Side-chain changes in a nanobody against a CASTOR ACT domain-containing protein

Target, a CASTOR ACT domain-containing protein from Campylobacterales: MNLKLCNETFIIKRVDKNLKINLNNNIFCIVNEFDCLSLIEFASEHNTDKLKFRAFYIDNIFDFSQSGVLFEVLKPLKENNISVLVISAFSRDYIFVNELDYENAKNILKV

Starting binder, a 121-residue nanobody (VHH): QVQLVESGGGLVQAGGSLRLSCTASGYDESFPQMAWYRQAPGKERELVAAITASGSTGYADSVKGRFTISRDNTKNTVSLQMDSLKPEDTAVYYCNAVGLPPGSVSLEDFWGQGTQVTVSS

Predicted structure:
């Protein structure tokens, strides 16, 4: 399993569906949900009162025969009560964990 | 209908101890995170301590070594043991739980109504 680490720290927030958002260097992901916009942003020092996340990723390739790779990451995390959020993008699967769980997750995943 | 109910606040002399407790209802699973925040008059609400479902903890620098957060995942209960209390700890303490609703990538905060802690000098 070729699991890699993001150096960045993230926040996740919900905003009003009608808010105009300019895609910029601070935004990692936007999901246009039925009743809101969900944003994943890079954390800053001004986010001291927000829940923060760290991320692992798996490089995706155009080979759908490699089923179950994501499950191999998620199973041990679930078995250790580590909550995750997964974003599957074109190039990579990103697995987000609470920053408080990050060192434990690294140990469990042997990264 | 998630509800968080705090208890254990009150008046205590400096150097004393209190134990806050909070029970969450209306959520069928363990919350990914539970936490205590506090807000003193004229100040912004600040994080005091947080604990994840796996038991990992974090503390504000101002309370490290004096406060201990713990939780019971089967009851969705979080507690804050506060020792060596100082007048600066006087605040309303709020229980917080964070969950990811089905069909959303956005975390939702749930808050209690708060419990007053007053530390007299």
């Amino acid at each position: 399993m070729n699991l890699k680490l993001c150096n960045e720290t993230f926040i996740i927030k919900r905003v009003d569906k009608n808010l105009k958002i300019n895609l910029n260097n601070n935004i990692f992901c936007i999901v246009n949900e039925f009743d809101c916009l969900s944003l994943i942003e890079f954390a800053s020092e001004h986010n001291t009162d927000k829940l923060k996340f760290r991320a692992f990723y798996i490089d995706n390739i155009f080979d759908f025969s490699q089923s179950g790779v994501l499950f191999e990451v998620l199973k041990p995390l679930k078995e250790n009560n580590i909550s995750v959020l997964v974003i599957s993008a074109f190039s990579r699967d990103y697995i987000f964990v609470n920053e408080l769980d990050y060192e434990n997750a690294k140990n469990i995943l042997k990264v | 209908q998630v509800q968080l109910v705090e208890s254990g606040g009150g008046l205590v002399q400096a150097g004393g101890s209190l134990r806050l407790s909070c029970t969450a209802s209306g959520y069928d699973e363990s919350f990914p995170q539970m936490a205590w925040y506090r807000q003193a008059p004229g100040k912004e609400r600040e994080l005091v301590a947080a604990i994840t479902a796996s038991g990992s903890t974090g503390y504000a620098d101002s309370v490290k070594g004096r406060f201990t957060i713990s939780r019971d995942n089967t009851k969705n209960t979080v507690s804050l043991q506060m020792d060596s209390l100082k007048p600066e700890d006087t605040a309303v303490y709020y229980c917080n739980a964070v969950g990811l609703p089905p069909g959303s990538v956005s975390l939702e905060d749930f808050w209690g109504q708060g419990t007053q802690v007053t530390v007299s000098s």

The site spans strands, loops and helical residues of the target. In the binder's CDR2, Thr52, Ser54 and Ser56 hydrogen-bond to target Asp101, on a helix. In CDR1, Pro32 rests on target Ser83 and Gln33 hydrogen-bonds to target Asn98. In CDR3, Val98 and Leu107 lie against target Leu51 and Phe53, while Ser106 touches target Arg14 and Glu108 forms a salt bridge with it. Numbering is sequential along each chain and follows no antibody scheme. All structures and outcomes here are computed predictions, so experiments might show different effects on binding.

Variant 1. Changing binder serine 56 to alanine scores about level with the starting design, which remains the running best. Ala56 still touches target Leu100, but loses the hydrogen bonds to that residue's backbone and to target Asp101. The hydroxyl therefore appears dispensable, perhaps because its neighbours still engage the aspartate.

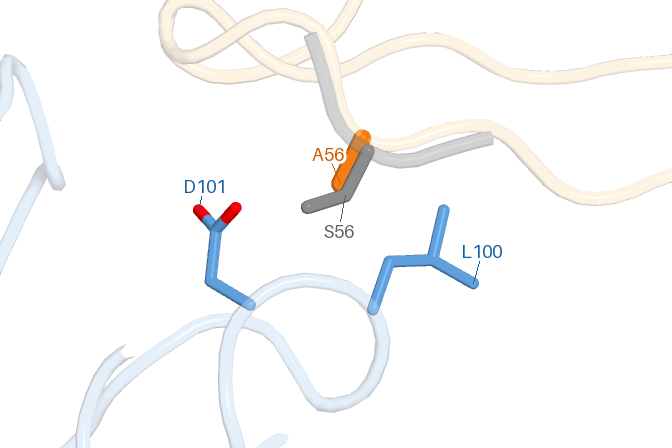
Serine 56 to alanine, with the old side chain gray, the new one orange, and target Leu100 and Asp101 blue. Only one of the repeated predictions is pictured each time, with dashes for its possible hydrogen bonds; a bond that most other predictions lack is treated as absent in the text.

Variant 2. With serine 54 changed to isoleucine, the design scores far below the running best. Ile54 touches target Asn81, Ile82, Asp101 and Asn104, but the backbone-to-backbone hydrogen bond with Asn81 and the hydrogen bond to Asp101 both disappear. The branched side chain probably holds the backbones apart, a cost that the extra contact does not repay.

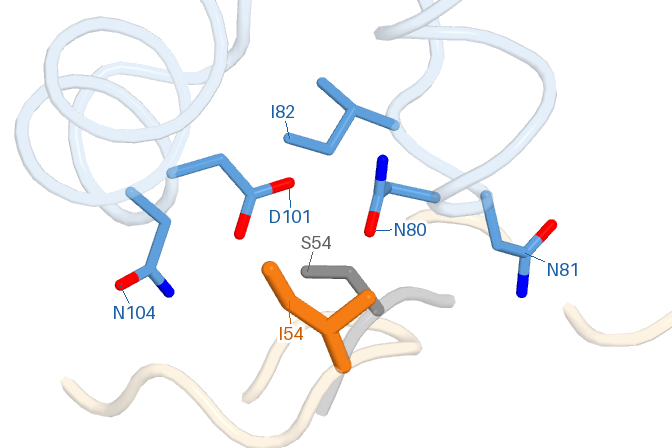
Serine 54 to isoleucine, with target Asn80, Asn81, Ile82, Asp101 and Asn104.

Variant 3. Alanine 53 to threonine, serine 54 to leucine, valine 98 to phenylalanine and valine 105 to glycine together score far below the running best. The binder cannot be placed reliably on the target, so its new contacts are unknown. Bulk at binder position 54 is a plausible cause, given variant 2, but the other changes may contribute.

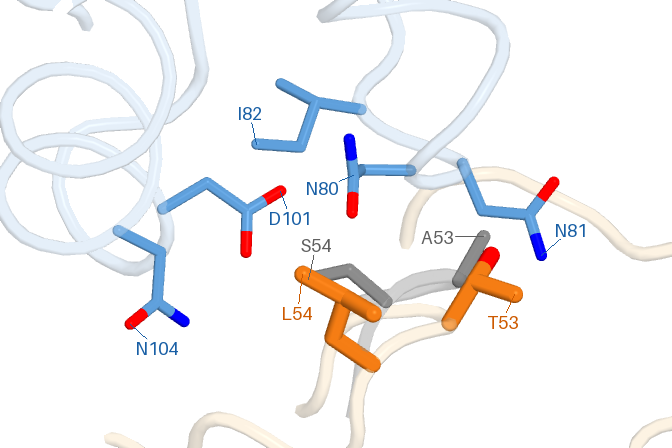
Serine 54 to leucine and alanine 53 to threonine, with target Asn81, Ile82 and Asp101.

Variant 4. Threonine 52 to leucine scores below the running best. Leu52 covers the same target residues, Asn98, Leu100 and Asp101, but has no hydroxyl to offer the aspartate. Binder Ser56 and Ser106 also lose some packing, although binder Gln33 gains contact with target Leu51. The missing hydrogen bond, the larger side chain or both may be responsible.

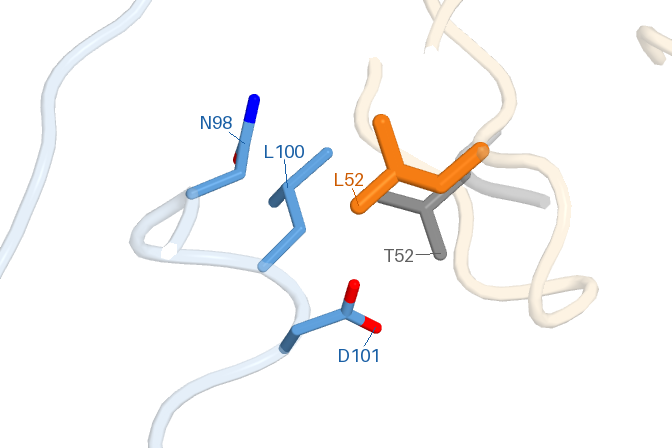
Threonine 52 to leucine, with target Asn98, Leu100 and Asp101.

Variant 5. Serine 54 to alanine, paired with binder leucine 100 to phenylalanine, scores above the running best, and both changes are carried forward. Ala54 gives up the hydrogen bond to target Asp101 but keeps the backbone pairing with target Asn81. Binder Phe100 meets target Phe53, where the leucine had no steady partner. This aromatic contact is a plausible source of the gain, though neither change is tested alone.

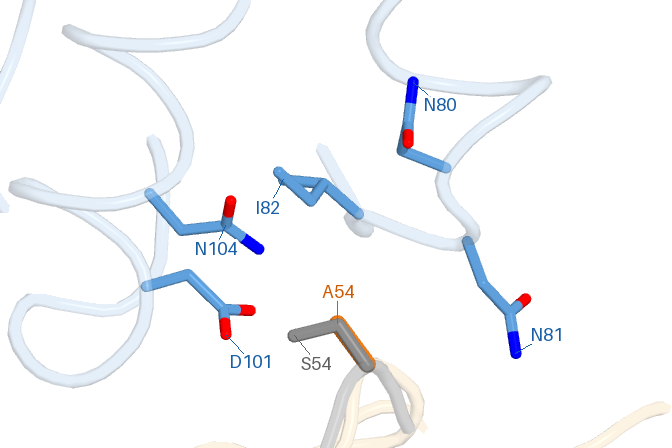
Serine 54 to alanine, with target Asn80, Asn81, Ile82, Asp101 and Asn104.

Variant 6. The change of binder proline 101 to arginine scores above the running best and is kept. Proline makes no lasting contact, whereas Arg101 forms a salt bridge with target Asp35, and binder Ala54 now touches target Ile82. The arginine also approaches the positive charge of target Arg14, but the salt bridge seems to outweigh any repulsion.

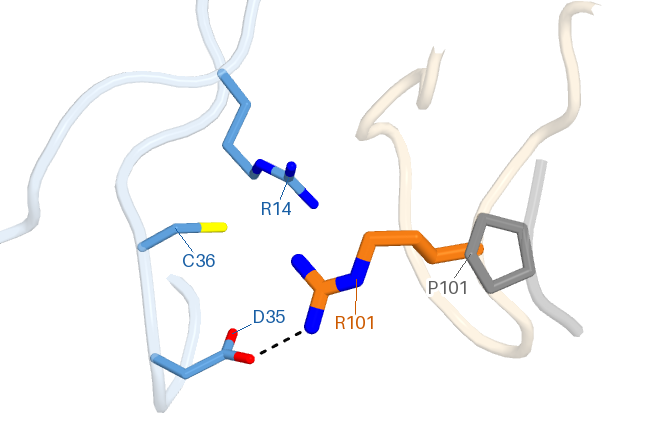
Proline 101 to arginine, with target Arg14, Asp35 and Cys36.

Variant 7. Glutamate 108 to aspartate scores about the same as the running best and is not adopted. The shorter acid still forms the salt bridge with target Arg14, suggesting that charge matters more than reach here. Elsewhere, binder Phe100 gains contact with target Ser83 as binder Ala54 loses it with target Ile82.

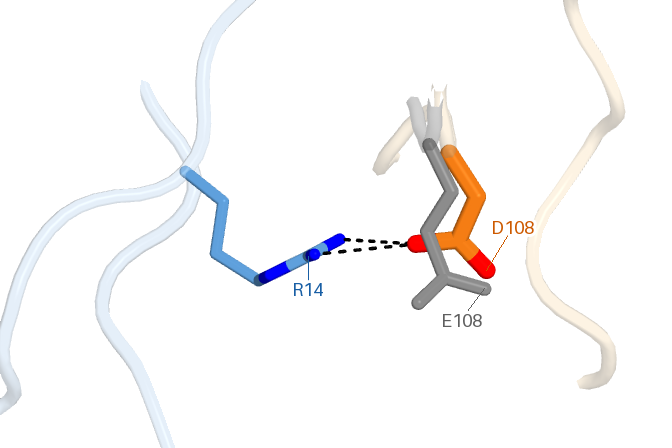
Glutamate 108 to aspartate, with target Arg14.

Variant 8. A variant combining serine 56 to leucine with glycine 103 to lysine scores below the running best. Leu56 retains only contact with target Leu100, and Lys103 finds no steady partner where glycine grazed target Glu33. New contacts from binder Tyr37 to target Asp49 and binder Val105 to target Ile87 do not compensate. Since alanine sheds the same hydrogen bonds at position 56 without penalty, leucine's bulk or the replacement of a flexible glycine is the likelier cause.

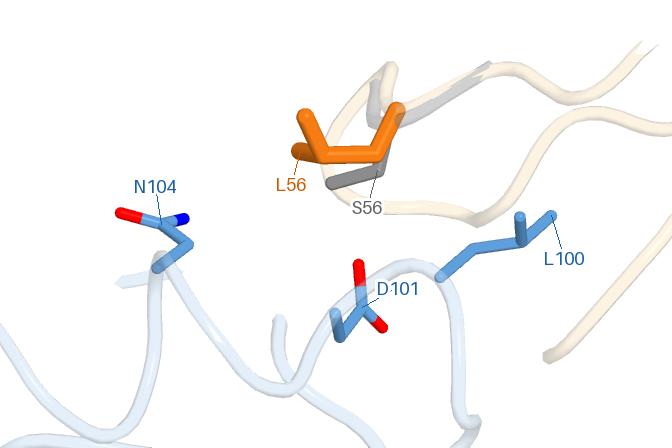
Serine 56 to leucine, with target Leu100, Asp101 and Asn104.

Variant 9. Serine 56 to asparagine scores on a par with the running best, which stands. Asn56 hydrogen-bonds to target Asp101 and lies against target Leu100, but no longer bonds to the latter's backbone. A compact amide appears to be an adequate substitute for the hydroxyl.

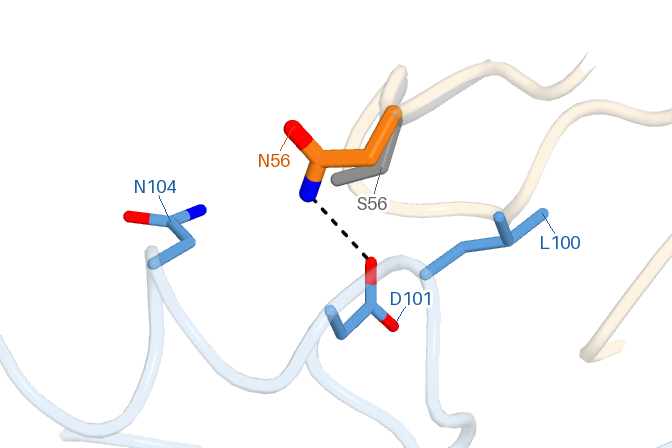
Serine 56 to asparagine, with target Leu100, Asp101 and Asn104.

Variant 10. Changing serine 106 to threonine scores neither clearly above nor below the running best, and serine stays. In the running best, Ser106 touches target Arg14 and hydrogen-bonds to target Glu33 and Ser38. Threonine preserves all but the bond to Glu33, which suggests that this bond adds little.

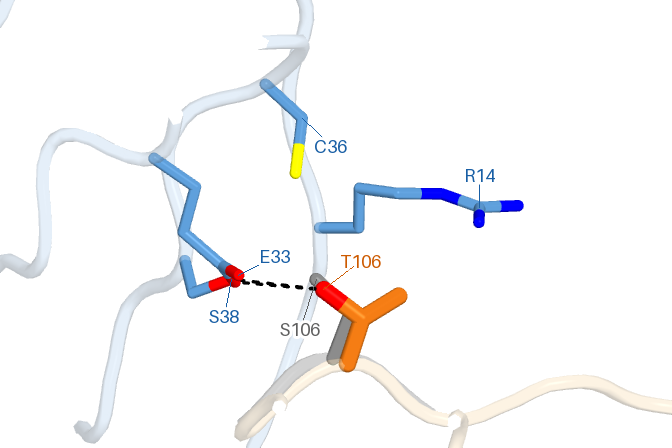
Serine 106 to threonine, with target Arg14, Glu33, Cys36 and Ser38.

Variant 11. Together, proline 32 to lysine, threonine 52 to phenylalanine, alanine 54 to isoleucine and serine 56 to threonine score far below the running best. No dependable arrangement of the complex emerges, so contacts cannot explain the result. It agrees with the earlier penalties for larger hydrophobic residues at binder positions 52 and 54, without isolating either.

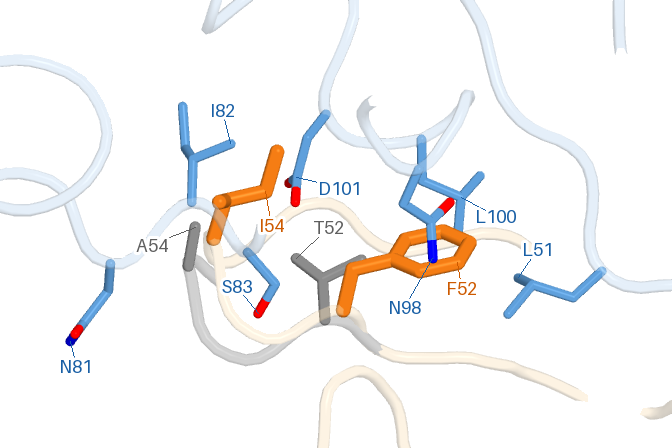
Alanine 54 to isoleucine and threonine 52 to phenylalanine, laid onto the earlier design's pose, with target Asn81, Asn98, Leu100 and Asp101.

Variant 12. Threonine 57 to tyrosine scores roughly level with the running best and is not kept. Both side chains only brush target Leu100, so the ring probably lies mostly outside the interface, where it neither helps nor obstructs.

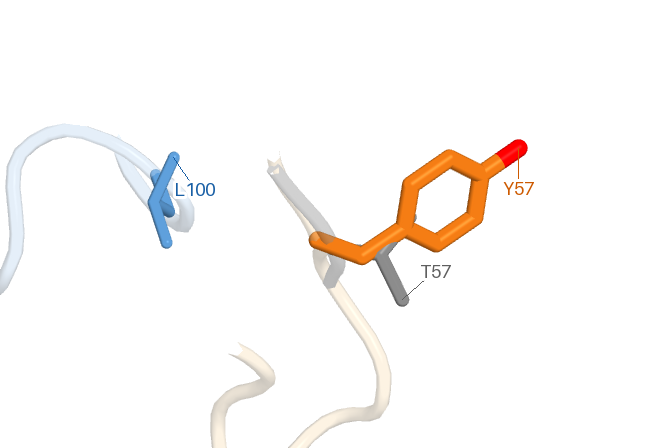
Threonine 57 to tyrosine, with target Leu100.

Variant 13. When alanine 50 is changed to tyrosine, the design scores far below the running best. Tyr50 lies against target Leu100, which alanine scarcely reaches, but binder Ala54, Ser56 and Val98 lose their packing against target Asn81, Asp101 and Leu51, respectively. The ring may act as a wedge, making its own contact while displacing others.

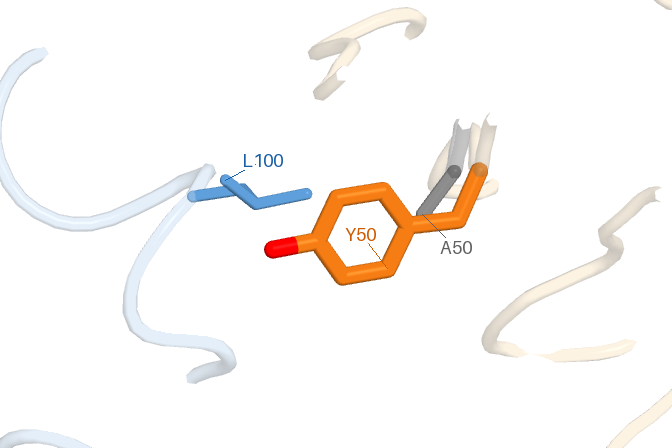
Alanine 50 to tyrosine, with target Leu100.

Variant 14. Proline 32 to leucine, serine 56 to asparagine, glycine 58 to lysine and glutamate 108 to aspartate together score above the running best, and all are carried forward. Leu32 trades target Ser83 for the hydrophobic Leu51 and Phe53, and Lys58 lies against target Leu100. Asn56 and Asp108 maintain the polar links to target Asp101 and Arg14. Binder Gln33, Phe100 and Arg101 gain packing, while Ser106 loses its bonds to target Glu33 and Ser38. The changes at 56 and 108 are neutral alone, so added nonpolar contact at 32 or 58 is a reasonable but unproven explanation.

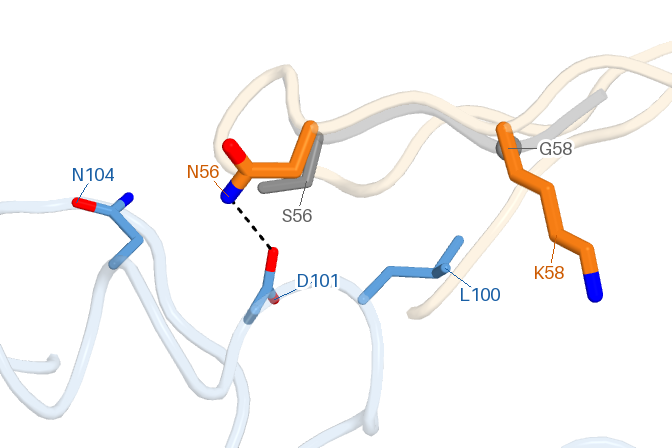
Serine 56 to asparagine and glycine 58 to lysine, with target Leu100, Asp101 and Asn104.

Variant 15. Alanine 50 to phenylalanine with valine 105 to threonine scores below the running best. Phe50 reaches target Asp49 and Leu100. Val105 sits in a largely hydrophobic patch of target Val31, Ser38, Ile40, Leu85 and Ile87; threonine loses contact with the isoleucines, though it gains a backbone hydrogen bond to target Glu33. Either another ring at position 50 or a hydroxyl in this nonpolar patch could explain the decline.

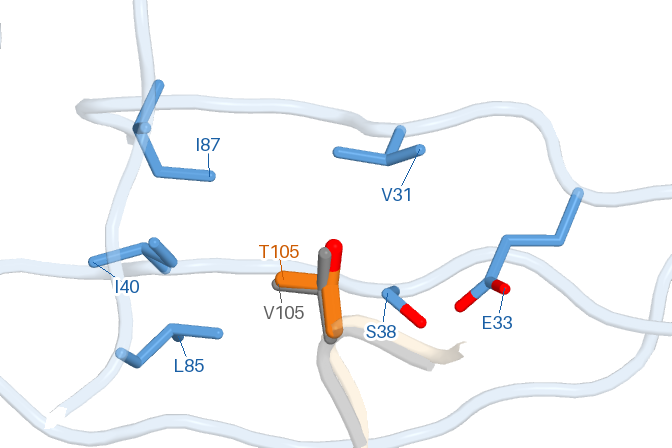
Valine 105 to threonine, with target Val31, Glu33, Ser38, Ile40, Leu85 and Ile87.

Variant 16. Changing leucine 32 to phenylalanine and serine 106 to tyrosine gives a design that scores below the running best. Phe32 keeps target Phe53 but exchanges Leu51 for Ser83 and Val84, while binder Phe100 loses target Phe53 and Val84, as if the rings compete for space. Tyr106 touches target Arg14, Glu33 and Cys36 but lacks serine's hydrogen bond to Arg14. The effects of the changes cannot be separated.

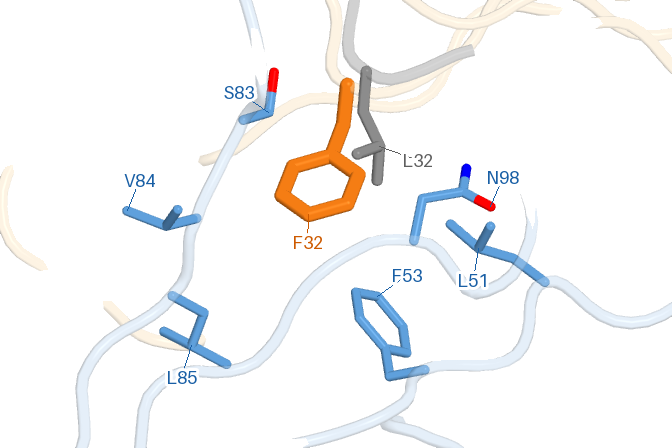
Leucine 32 to phenylalanine, with target Leu51, Phe53, Ser83 and Val84.

Variant 17. Leucine 107 to tyrosine with aspartate 108 to glutamate scores about even with the running best, which is retained. Tyr107 keeps leucine's contacts with target Ile12, Phe53 and Arg14, and Glu108 keeps the salt bridge. The tyrosine also reaches target Leu51, but binder Gln33 and Val98 lose that residue and binder Leu32 loses target Phe53. Packing seems to be redistributed without a net gain.

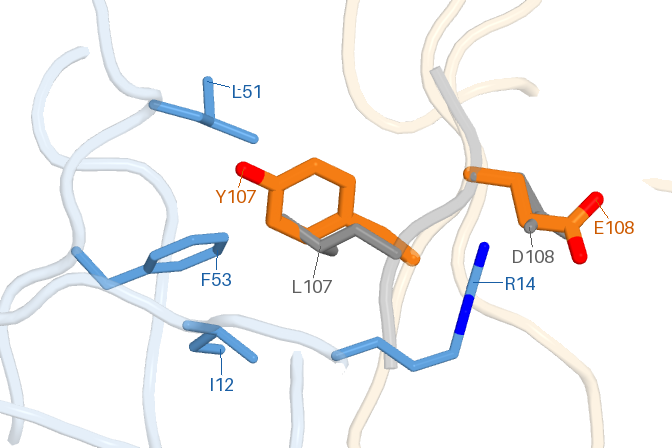
Leucine 107 to tyrosine and aspartate 108 to glutamate, with target Ile12, Arg14, Leu51 and Phe53.

Variant 18. The combination of threonine 52 to valine, lysine 58 to aspartate, valine 98 to tryptophan and serine 104 to glycine scores below the running best. Val52 packs as threonine does, but neither it nor binder Asn56 now hydrogen-bonds to target Asp101, and Gly104 loses serine's bond to target Glu33. Asp58 and Trp98 still touch target Leu100 and Leu51, respectively. Lost bonding to Asp101 would fit variant 4, although no single change can be blamed.

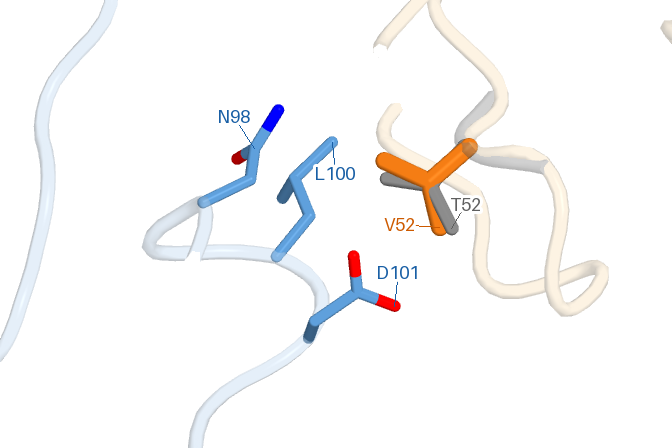
Threonine 52 to valine, with target Asn98, Leu100 and Asp101.

The best design overall is variant 14, which scores far above the starting design and has a confidently predicted interface. It differs from the start at Leu32, Ala54, Asn56, Lys58, Phe100, Arg101 and Asp108.

Final binder: QVQLVESGGGLVQAGGSLRLSCTASGYDESFLQMAWYRQAPGKERELVAAITAAGNTKYADSVKGRFTISRDNTKNTVSLQMDSLKPEDTAVYYCNAVGFRPGSVSLDDFWGQGTQVTVSS

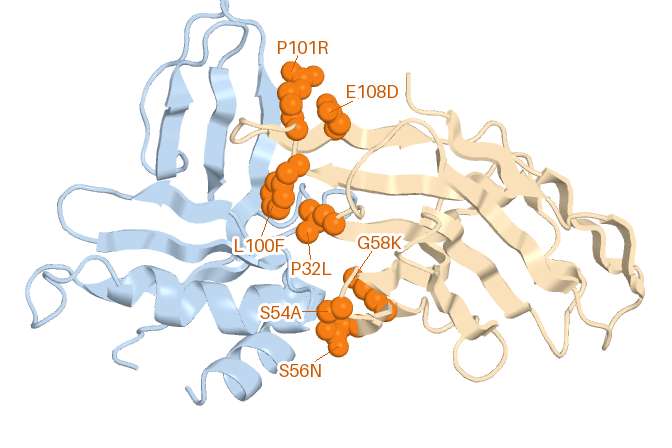
The whole final complex, with the target pale blue, the binder pale orange and the side chains that differ from the start as orange spheres.

The predictions favor a binder that covers the target's hydrophobic strand residues and pairs with the charges beside them. Binder Leu32, Val98, Phe100 and Leu107 share the surface around target Leu51 and Phe53, while binder Val105 occupies the patch around target Ile40 and Ile87, although none of these is tested singly. The clearest individual gain is arginine at binder position 101, facing target Asp35. Either acid at binder position 108 serves target Arg14.

Against the target helix, the predictions favor compact side chains on the binder: threonine at 52 to hydrogen-bond with target Asp101, a small residue at 54 to preserve backbone pairing with target Asn81, and alanine at 50. Binder position 56 accepts serine, alanine or asparagine, and 57 tolerates tyrosine. The main things to avoid are bulk at 50 or 54 and a hydrophobic replacement at 52. With less certainty, because they appear only in combinations, the predictions also disfavor threonine at 105 and aromatic rings at 32 or 106.